The target is the (S)-ureidoglycine aminohydrolase cupin domain-containing protein from Mycobacteriales.

Target sequence: MTSTHPQPAPHQDSVVVPDVTLDHKALPDELVVDGSPTTAHQALSSLSGLTIGVWEHTQGTSRDVEADEVFFVVDGQGTLEFEDDSPAVDLRPGTLVRLHAGQRTVWTVRETLRKIYIS

Starting nanobody, numbered sequentially rather than by an antibody scheme: QLQLVESGGGLVQAGGSLRLSCTASGRTYDMGWFRQGPGKEREFVALIIGPDGYTYYADSVKGRFTISRDNAKNTLYLQMNSLKSEDTAVYYCAANEEGFSSSLQMDYWGKGTRVTVSS

In silico complex, binder last:
Amino acid sequence: MTSTHPQPAPHQDSVVVPDVTLDHKALPDELVVDGSPTTAHQALSSLSGLTIGVWEHTQGTSRDVEADEVFFVVDGQGTLEFEDDSPAVDLRPGTLVRLHAGQRTVWTVRETLRKIYIS
Amino acid sequence: QLQLVESGGGLVQAGGSLRLSCTASGRTYDMGWFRQGPGKEREFVALIIGPDGYTYYADSVKGRFTISRDNAKNTLYLQMNSLKSEDTAVYYCAANEEGFSSSLQMDYWGKGTRVTVSS
Repeated sequence: MTSTHPQPAPHQDSVVVPDVTLDHKALPDELVVDGSPTTAHQALSSLSGLTIGVWEHTQGTSRDVEADEVFFVVDGQGTLEFEDDSPAVDLRPGTLVRLHAGQRTVWTVRETLRKIYIS
Repeated sequence: QLQLVESGGGLVQAGGSLRLSCTASGRTYDMGWFRQGPGKEREFVALIIGPDGYTYYADSVKGRFTISRDNAKNTLYLQMNSLKSEDTAVYYCAANEEGFSSSLQMDYWGKGTRVTVSS
């Protein structure tokens, strides 16, 4: 068995993102709003100091505090809500969102959500 | 593998102050403090996100605790003022090496430093 922490992803010039295998972890109980969601992430590449990676969240509802990022949904279905009452975002393939560091969010995932992120 | 070493824990009377430190063995993106009190689940305390250093606090510590970071020394601090008995816990430093969607789910953890607040 290899390391007890995520291994750096192999650098590849191209990746079929839906085909990436991810190692999921349960969320801490304090972050879970409903269900038993798990998350996973893996860096895929870097460009000019930015990390490009994949993130996945299984069915359930969680809360988070966001980093500065752009993400693009490649698969799944859910709703992203903001605690400052900004309009909720429908999460489905093709959804692109700009998140700002410090935004407090609630993720309601109805079908396992996979996204590319740049941060 | 990123290593995190906390220090500064101890015994302090209610109303007192204490400063925790955490030294990281390499570069970090997000850093934060979590704590686990007797018989309780681990809980979020404070977070500093990304290179711009946005800070966020649990409601229970807001106005009493201040998180800060010295990037030149790879060191995270938690200044704890107006301590209460309910602040008694093992305090853990946590970090991520790169940005991704979940700033509250950390990849690397220190061993913790104990804080005991007496009446």

All structures and binding outcomes here are computational predictions, and none comes from an experiment.

## Mutant 1: Y108G

Y108G is predicted to be a large setback. Binder Tyr108, at the end of the CDR3 loop, only grazes target Pro6, yet with glycine there the binder cannot be placed reliably. So slight a contact does not explain the loss; the ring may instead support the loop. The starting design remains the template, the best design so far, on which each substitution is made.

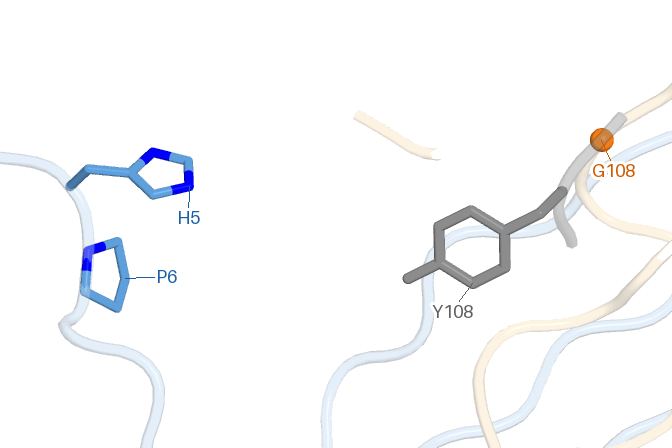
Y108G near target His5 and Pro6, with the old side chain gray, the new residue orange and target residues blue. Here and below, any dashes link polar atoms that lie close in one sampled model; the text counts only contacts that most of the models share.

## Mutant 2: S102N

The S102N mutant is modelled to bind about as strongly as the template. Binder Ser102, in CDR3, hydrogen-bonds to target Asp64. Asparagine, another neutral donor, preserves that bond and adds a backbone hydrogen bond and packing with the same aspartate. The additions bring no clear benefit, and serine stays.

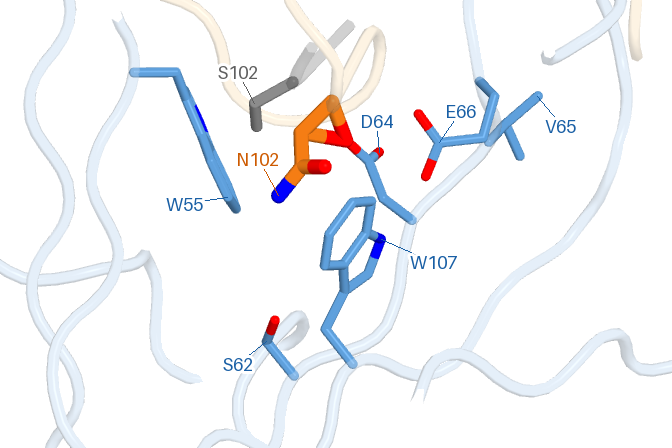
S102N among target Trp55, Asp64 and Val65.

## Mutant 3: F100S

With F100S in place, the binder is expected to bind better. Binder Phe100 rests against target His41 and Tyr117, whereas serine touches only His41. Its CDR3 neighbours gain contacts: binder Gly99 makes a backbone hydrogen bond to target Tyr117, while binder Ser101 packs against that tyrosine and makes a backbone bond to target Trp55. Removing the ring may let the loop settle closer, outweighing the bonds that binder Ser102 and Leu104 lose to target Asp64. This mutant becomes the template.

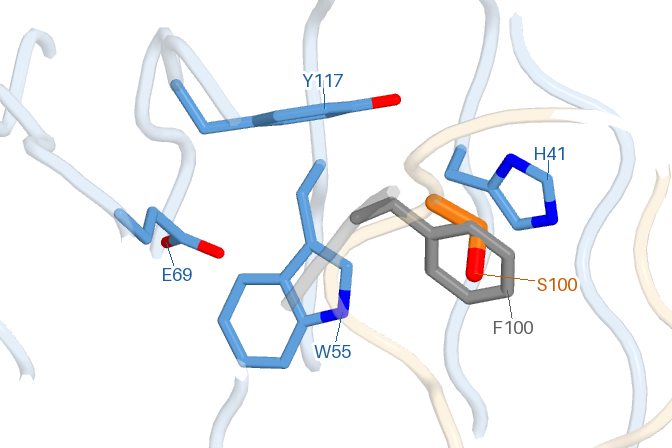
F100S beside target His41, Trp55 and Tyr117.

## Mutant 4: G99D

G99D is likely a setback. Aspartate retains binder Gly99's backbone bond to target Tyr117, packs against target Tyr117 and Ser119, and hydrogen-bonds to the latter. However, it brings a negative charge close to target Glu69, and binder Ser101 loses its backbone bond to target Trp55. Repulsion and the loss of glycine's backbone freedom may both contribute. Glycine is kept.

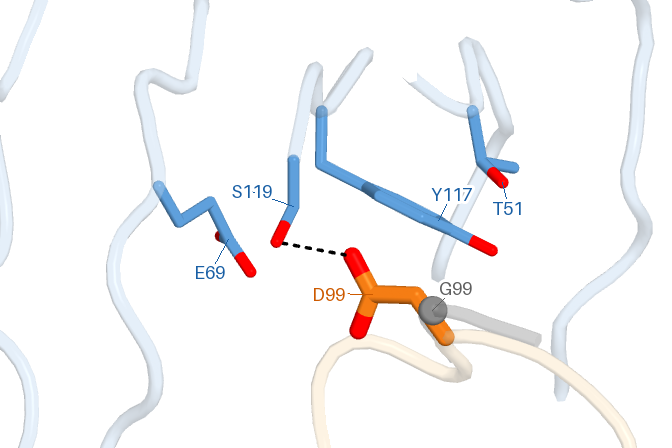
G99D with target Glu69, Tyr117 and Ser119.

## Mutant 5: Y56E

Predicted binding is stronger for the Y56E mutant than for the template. Binder Tyr56, on the strand leaving the CDR2 loop, lies against target Val65 and Arg104. Glutamate trades that packing for a salt bridge with Arg104, probably a better match for a positively charged partner. Binder Tyr57 adds a backbone bond to the arginine, and binder Leu47 now covers target Val65. Although binder Ser101 and Ser102 lose hydrogen bonds to target Trp55, the balance is favorable, and the template becomes F100S+Y56E.

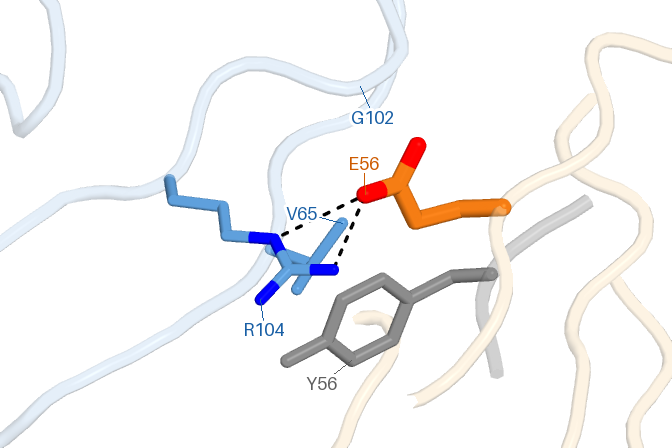
Y56E beside target Val65, Gly102 and Arg104.

## Mutant 6: S102H

Carrying S102H, the binder is expected to bind less well. In the current template, binder Ser102 again hydrogen-bonds to target Asp64. The larger histidine instead packs against and bonds to target His41, and binder Gly99 loses a backbone bond to target Thr51. Binder Ser103 picks up a backbone bond to target Asp64, apparently without making up the difference. The template is unchanged.

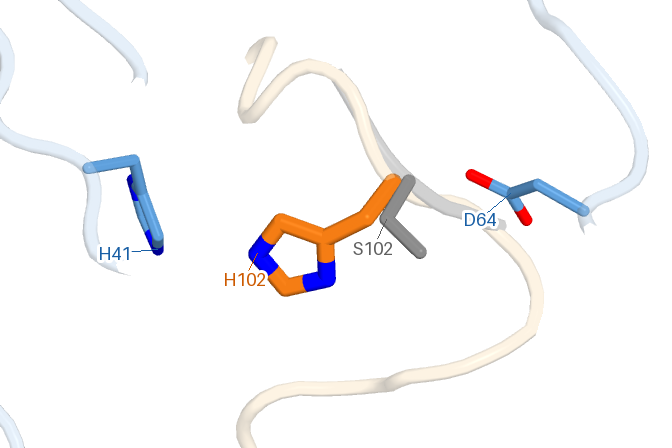
S102H with target His41 and Asp64.

## Mutant 7: I49V

I49V is predicted to be a step backward. Binder Ile49, in CDR2, touches target Ala67, and so does valine, which is one carbon smaller. Elsewhere, binder Tyr57 and Gly99 lose backbone bonds to target Arg104 and Thr51 respectively, while bonds to target Trp55 return. Valine may fill the space less well and let the interface shift. Isoleucine stays.

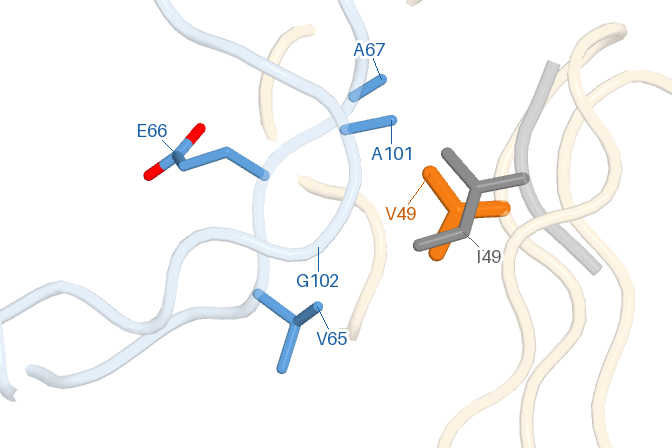
I49V near target Val65, Ala67 and Ala101.

## Mutant 8: S101Y

The S101Y mutant is computed to bind far less strongly than the template. Binder Ser101 sits against target Trp55 and Tyr117 while hydrogen-bonding to target Glu69 and Lys115. A hydroxyl suits this pair because it can donate to the acid and accept from the amine. Tyrosine keeps the aromatic contacts and bonds to target His41, but loses both charged partners, presumably because its hydroxyl lies too far out. It is not carried forward.

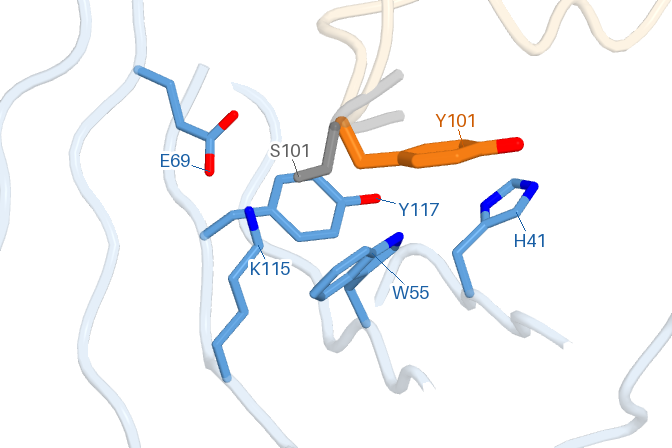
S101Y among target His41, Trp55, Glu69, Lys115 and Tyr117.

## Mutant 9: E56F

With E56F, predicted binding is much worse. Phenylalanine lies against target Val65 and Arg104, much as tyrosine does at this position, but cannot form binder Glu56's salt bridge. Binder Tyr57's backbone bond to the arginine also disappears. This suggests that charge pairing is worth more here than aromatic packing, and glutamate remains.

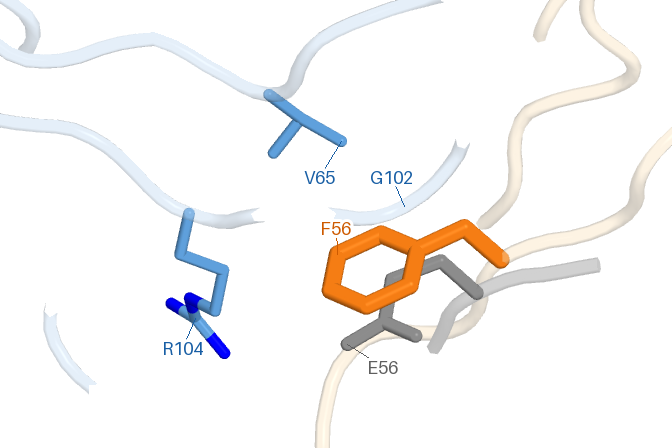
E56F beside target Val65 and Arg104.

## Mutant 10: S101I

S101I is likely a large setback. Isoleucine has no hydroxyl to replace binder Ser101's bonds with target Glu69 and Lys115. It also loses the packing against target Trp55 and Tyr117, touching target His41 instead. A bulky hydrocarbon seems a poor fit for this partly charged site, so the template keeps serine.

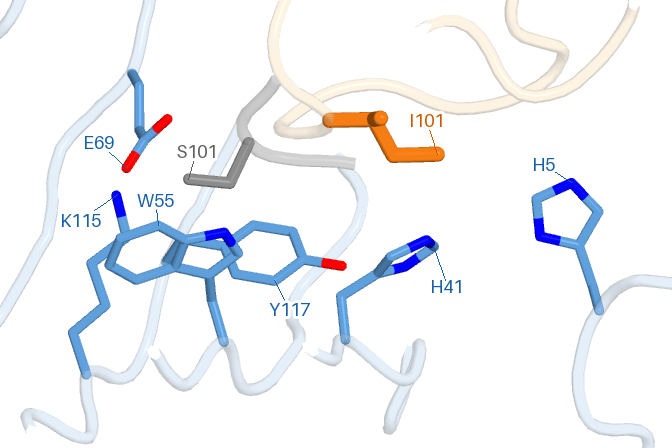
S101I with target His41, Trp55, Glu69, Lys115 and Tyr117.

## Mutant 11: G99T

Modelled binding is weaker for the G99T mutant than for the template. Binder Gly99 makes backbone hydrogen bonds to target Thr51 and Tyr117; threonine gives up both for packing against target Thr51 and Ser119. Binder Asp107 also loses its bond to target His41. Since threonine is neutral, charge cannot be the only difficulty at this position, and the loop may need glycine's flexibility. The substitution is dropped.

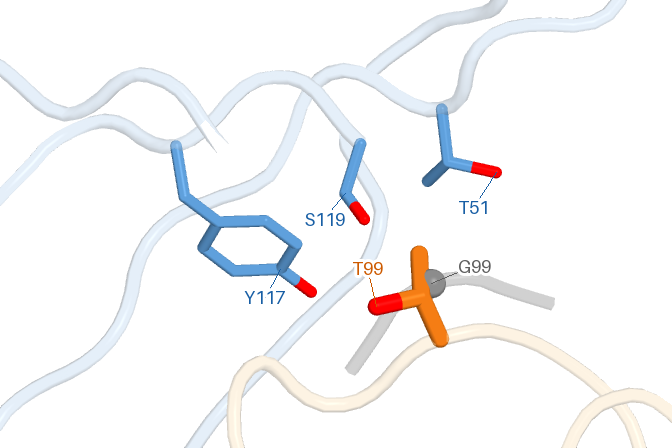
G99T near target Thr51, Tyr117 and Ser119.

## Mutant 12: S101T

With S101T in place, the binder is expected to bind worse. Threonine preserves binder Ser101's packing against target Trp55 and Tyr117, but hydrogen-bonds to the tryptophan instead of target Glu69 and Lys115. Its extra methyl may redirect the hydroxyl. The penalty is milder than with tyrosine or isoleucine, but serine still stays.

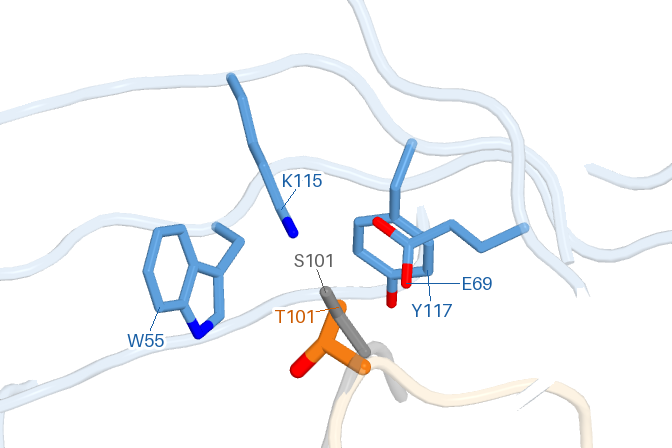
S101T among target Trp55, Glu69, Lys115 and Tyr117.

## Mutant 13: L104T

L104T is predicted to be a setback. Binder Leu104, in CDR3, nestles against target Leu31, Asp64 and Val65 and makes a backbone bond to the aspartate. Threonine still touches both nonpolar residues, but its contact with target Asp64 becomes a side-chain hydrogen bond. Being smaller and more polar, it probably covers the hydrophobic patch less well. Leucine is retained.

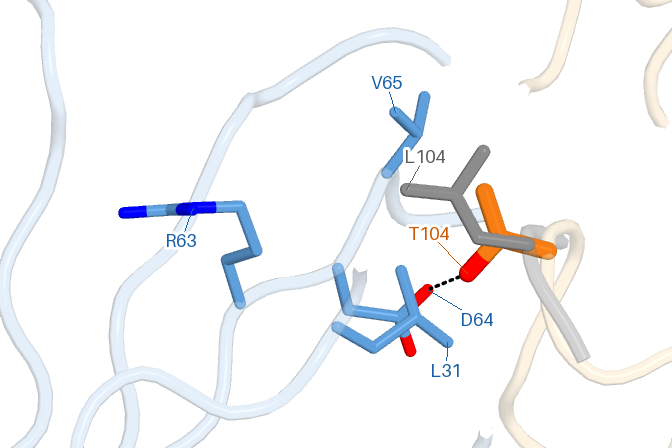
L104T beside target Leu31, Asp64 and Val65.

## Mutant 14: E56D

The E56D mutant is computed to bind less strongly than the template. Like binder Glu56, aspartate forms a salt bridge with target Arg104, so charge alone does not account for the preference. The shorter side chain may require the binder to shift, consistent with binder Gly99 and Ser102 losing their respective bonds to target Thr51 and Asp64. Glutamate stays.

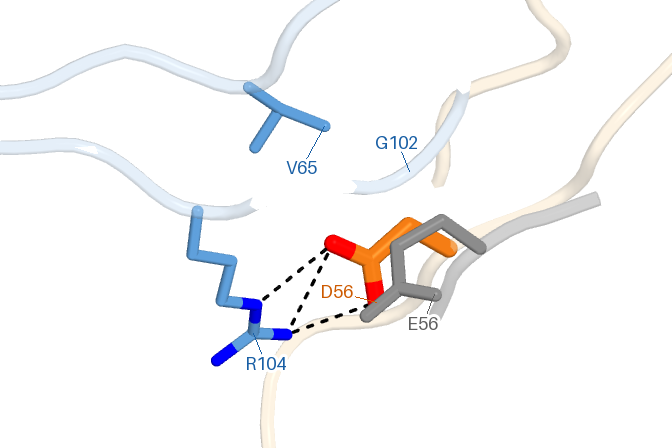
E56D with target Val65, Gly102 and Arg104.

## Mutant 15: S102R

Carrying S102R, the binder is predicted to bind less well. Arginine leans against target Trp55 and gives up binder Ser102's hydrogen bond to target Asp64, forming no salt bridge despite their opposite charges. Asparagine keeps that bond and is tolerated, whereas histidine and arginine lose it, which suggests that a compact donor fits best. The template is unchanged.

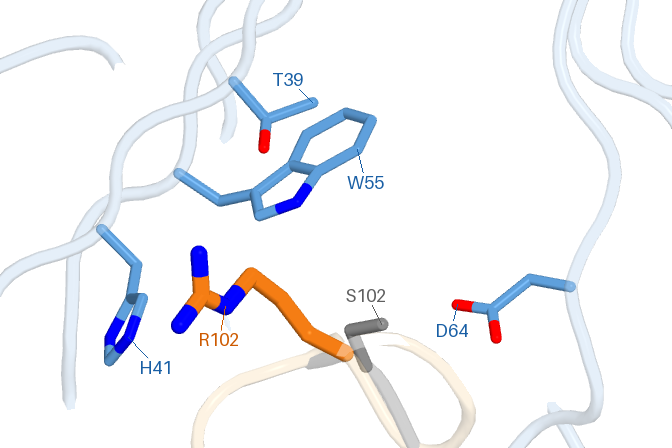
S102R near target His41, Trp55 and Asp64.

## Mutant 16: I49S

I49S is likely a major setback. Binder Ile49 offers a nonpolar surface to target Ala67, but the serine mutant has no reliable modelled placement from which to read new contacts. Together with the milder loss from valine, this suggests a need for hydrophobic bulk. Isoleucine is kept.

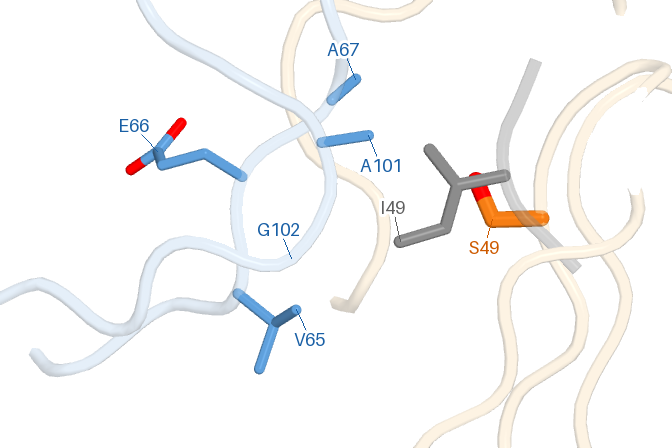
I49S with target Val65, Ala67 and Ala101.

## Mutant 17: S100H

Predicted binding is weaker for the S100H mutant than for the template. Histidine keeps binder Ser100's packing against target His41 and adds a hydrogen bond to it, but binder Ser103 loses its bond to the backbone of target Val65. As with phenylalanine, a ring here may hinder the seating of the loop. Serine remains.

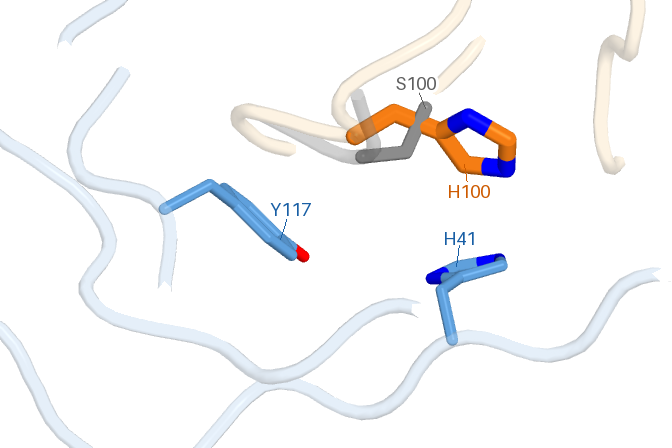
S100H beside target His41 and Tyr117.

## Mutant 18: G99Q

With G99Q, the binder is expected to bind far worse. Glutamine keeps binder Gly99's backbone bond to target Tyr117 and adds packing and a hydrogen bond at target Ser119, but loses the bond to target Thr51. Binder Asp107 trades its bond with target His41 for a salt bridge to target Lys25. A side chain here again seems to disturb the loop, though the contacts do not explain the size of the penalty. Glycine stays.

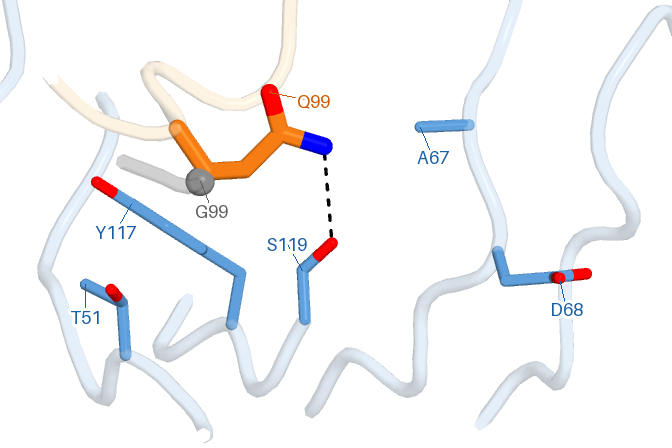
G99Q among target Thr51, Tyr117 and Ser119.

## The resulting design

The best design is F100S+Y56E. It is predicted to bind far better than the starting nanobody, with moderate confidence in the modelled interface.

Final sequence: QLQLVESGGGLVQAGGSLRLSCTASGRTYDMGWFRQGPGKEREFVALIIGPDGYTEYADSVKGRFTISRDNAKNTLYLQMNSLKSEDTAVYYCAANEEGSSSSLQMDYWGKGTRVTVSS

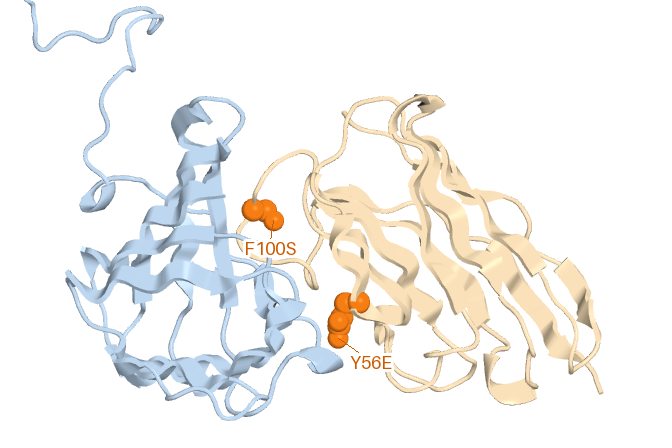
The whole complex, with the target pale blue, the binder pale orange and binder Glu56 and Ser100 as orange spheres.

## What this target wants

The predictions favor small residues at binder positions 99 to 102. Gly99 makes backbone bonds to target Thr51 and Tyr117, and Ser100 fares better than either ring tried beside target His41. Binder Ser101 pairs with target Glu69 and Lys115, which none of its replacements manages. Position 102 suits a compact donor for target Asp64, either serine or asparagine.

Beyond this stretch, the predictions favor glutamate at binder position 56, with the charge and reach for target Arg104. They also favor substantial nonpolar side chains at binder Ile49, against target Ala67, and binder Leu104, against target Leu31 and Val65.

They argue against enlarging binder positions 99 to 101, placing histidine or arginine at 102, using an aromatic ring or a shorter acid at 56, shrinking 49 or 104, and replacing binder Tyr108 with glycine. Extra contacts alone are a poor guide, since several mutants gain them locally while losing bonds elsewhere.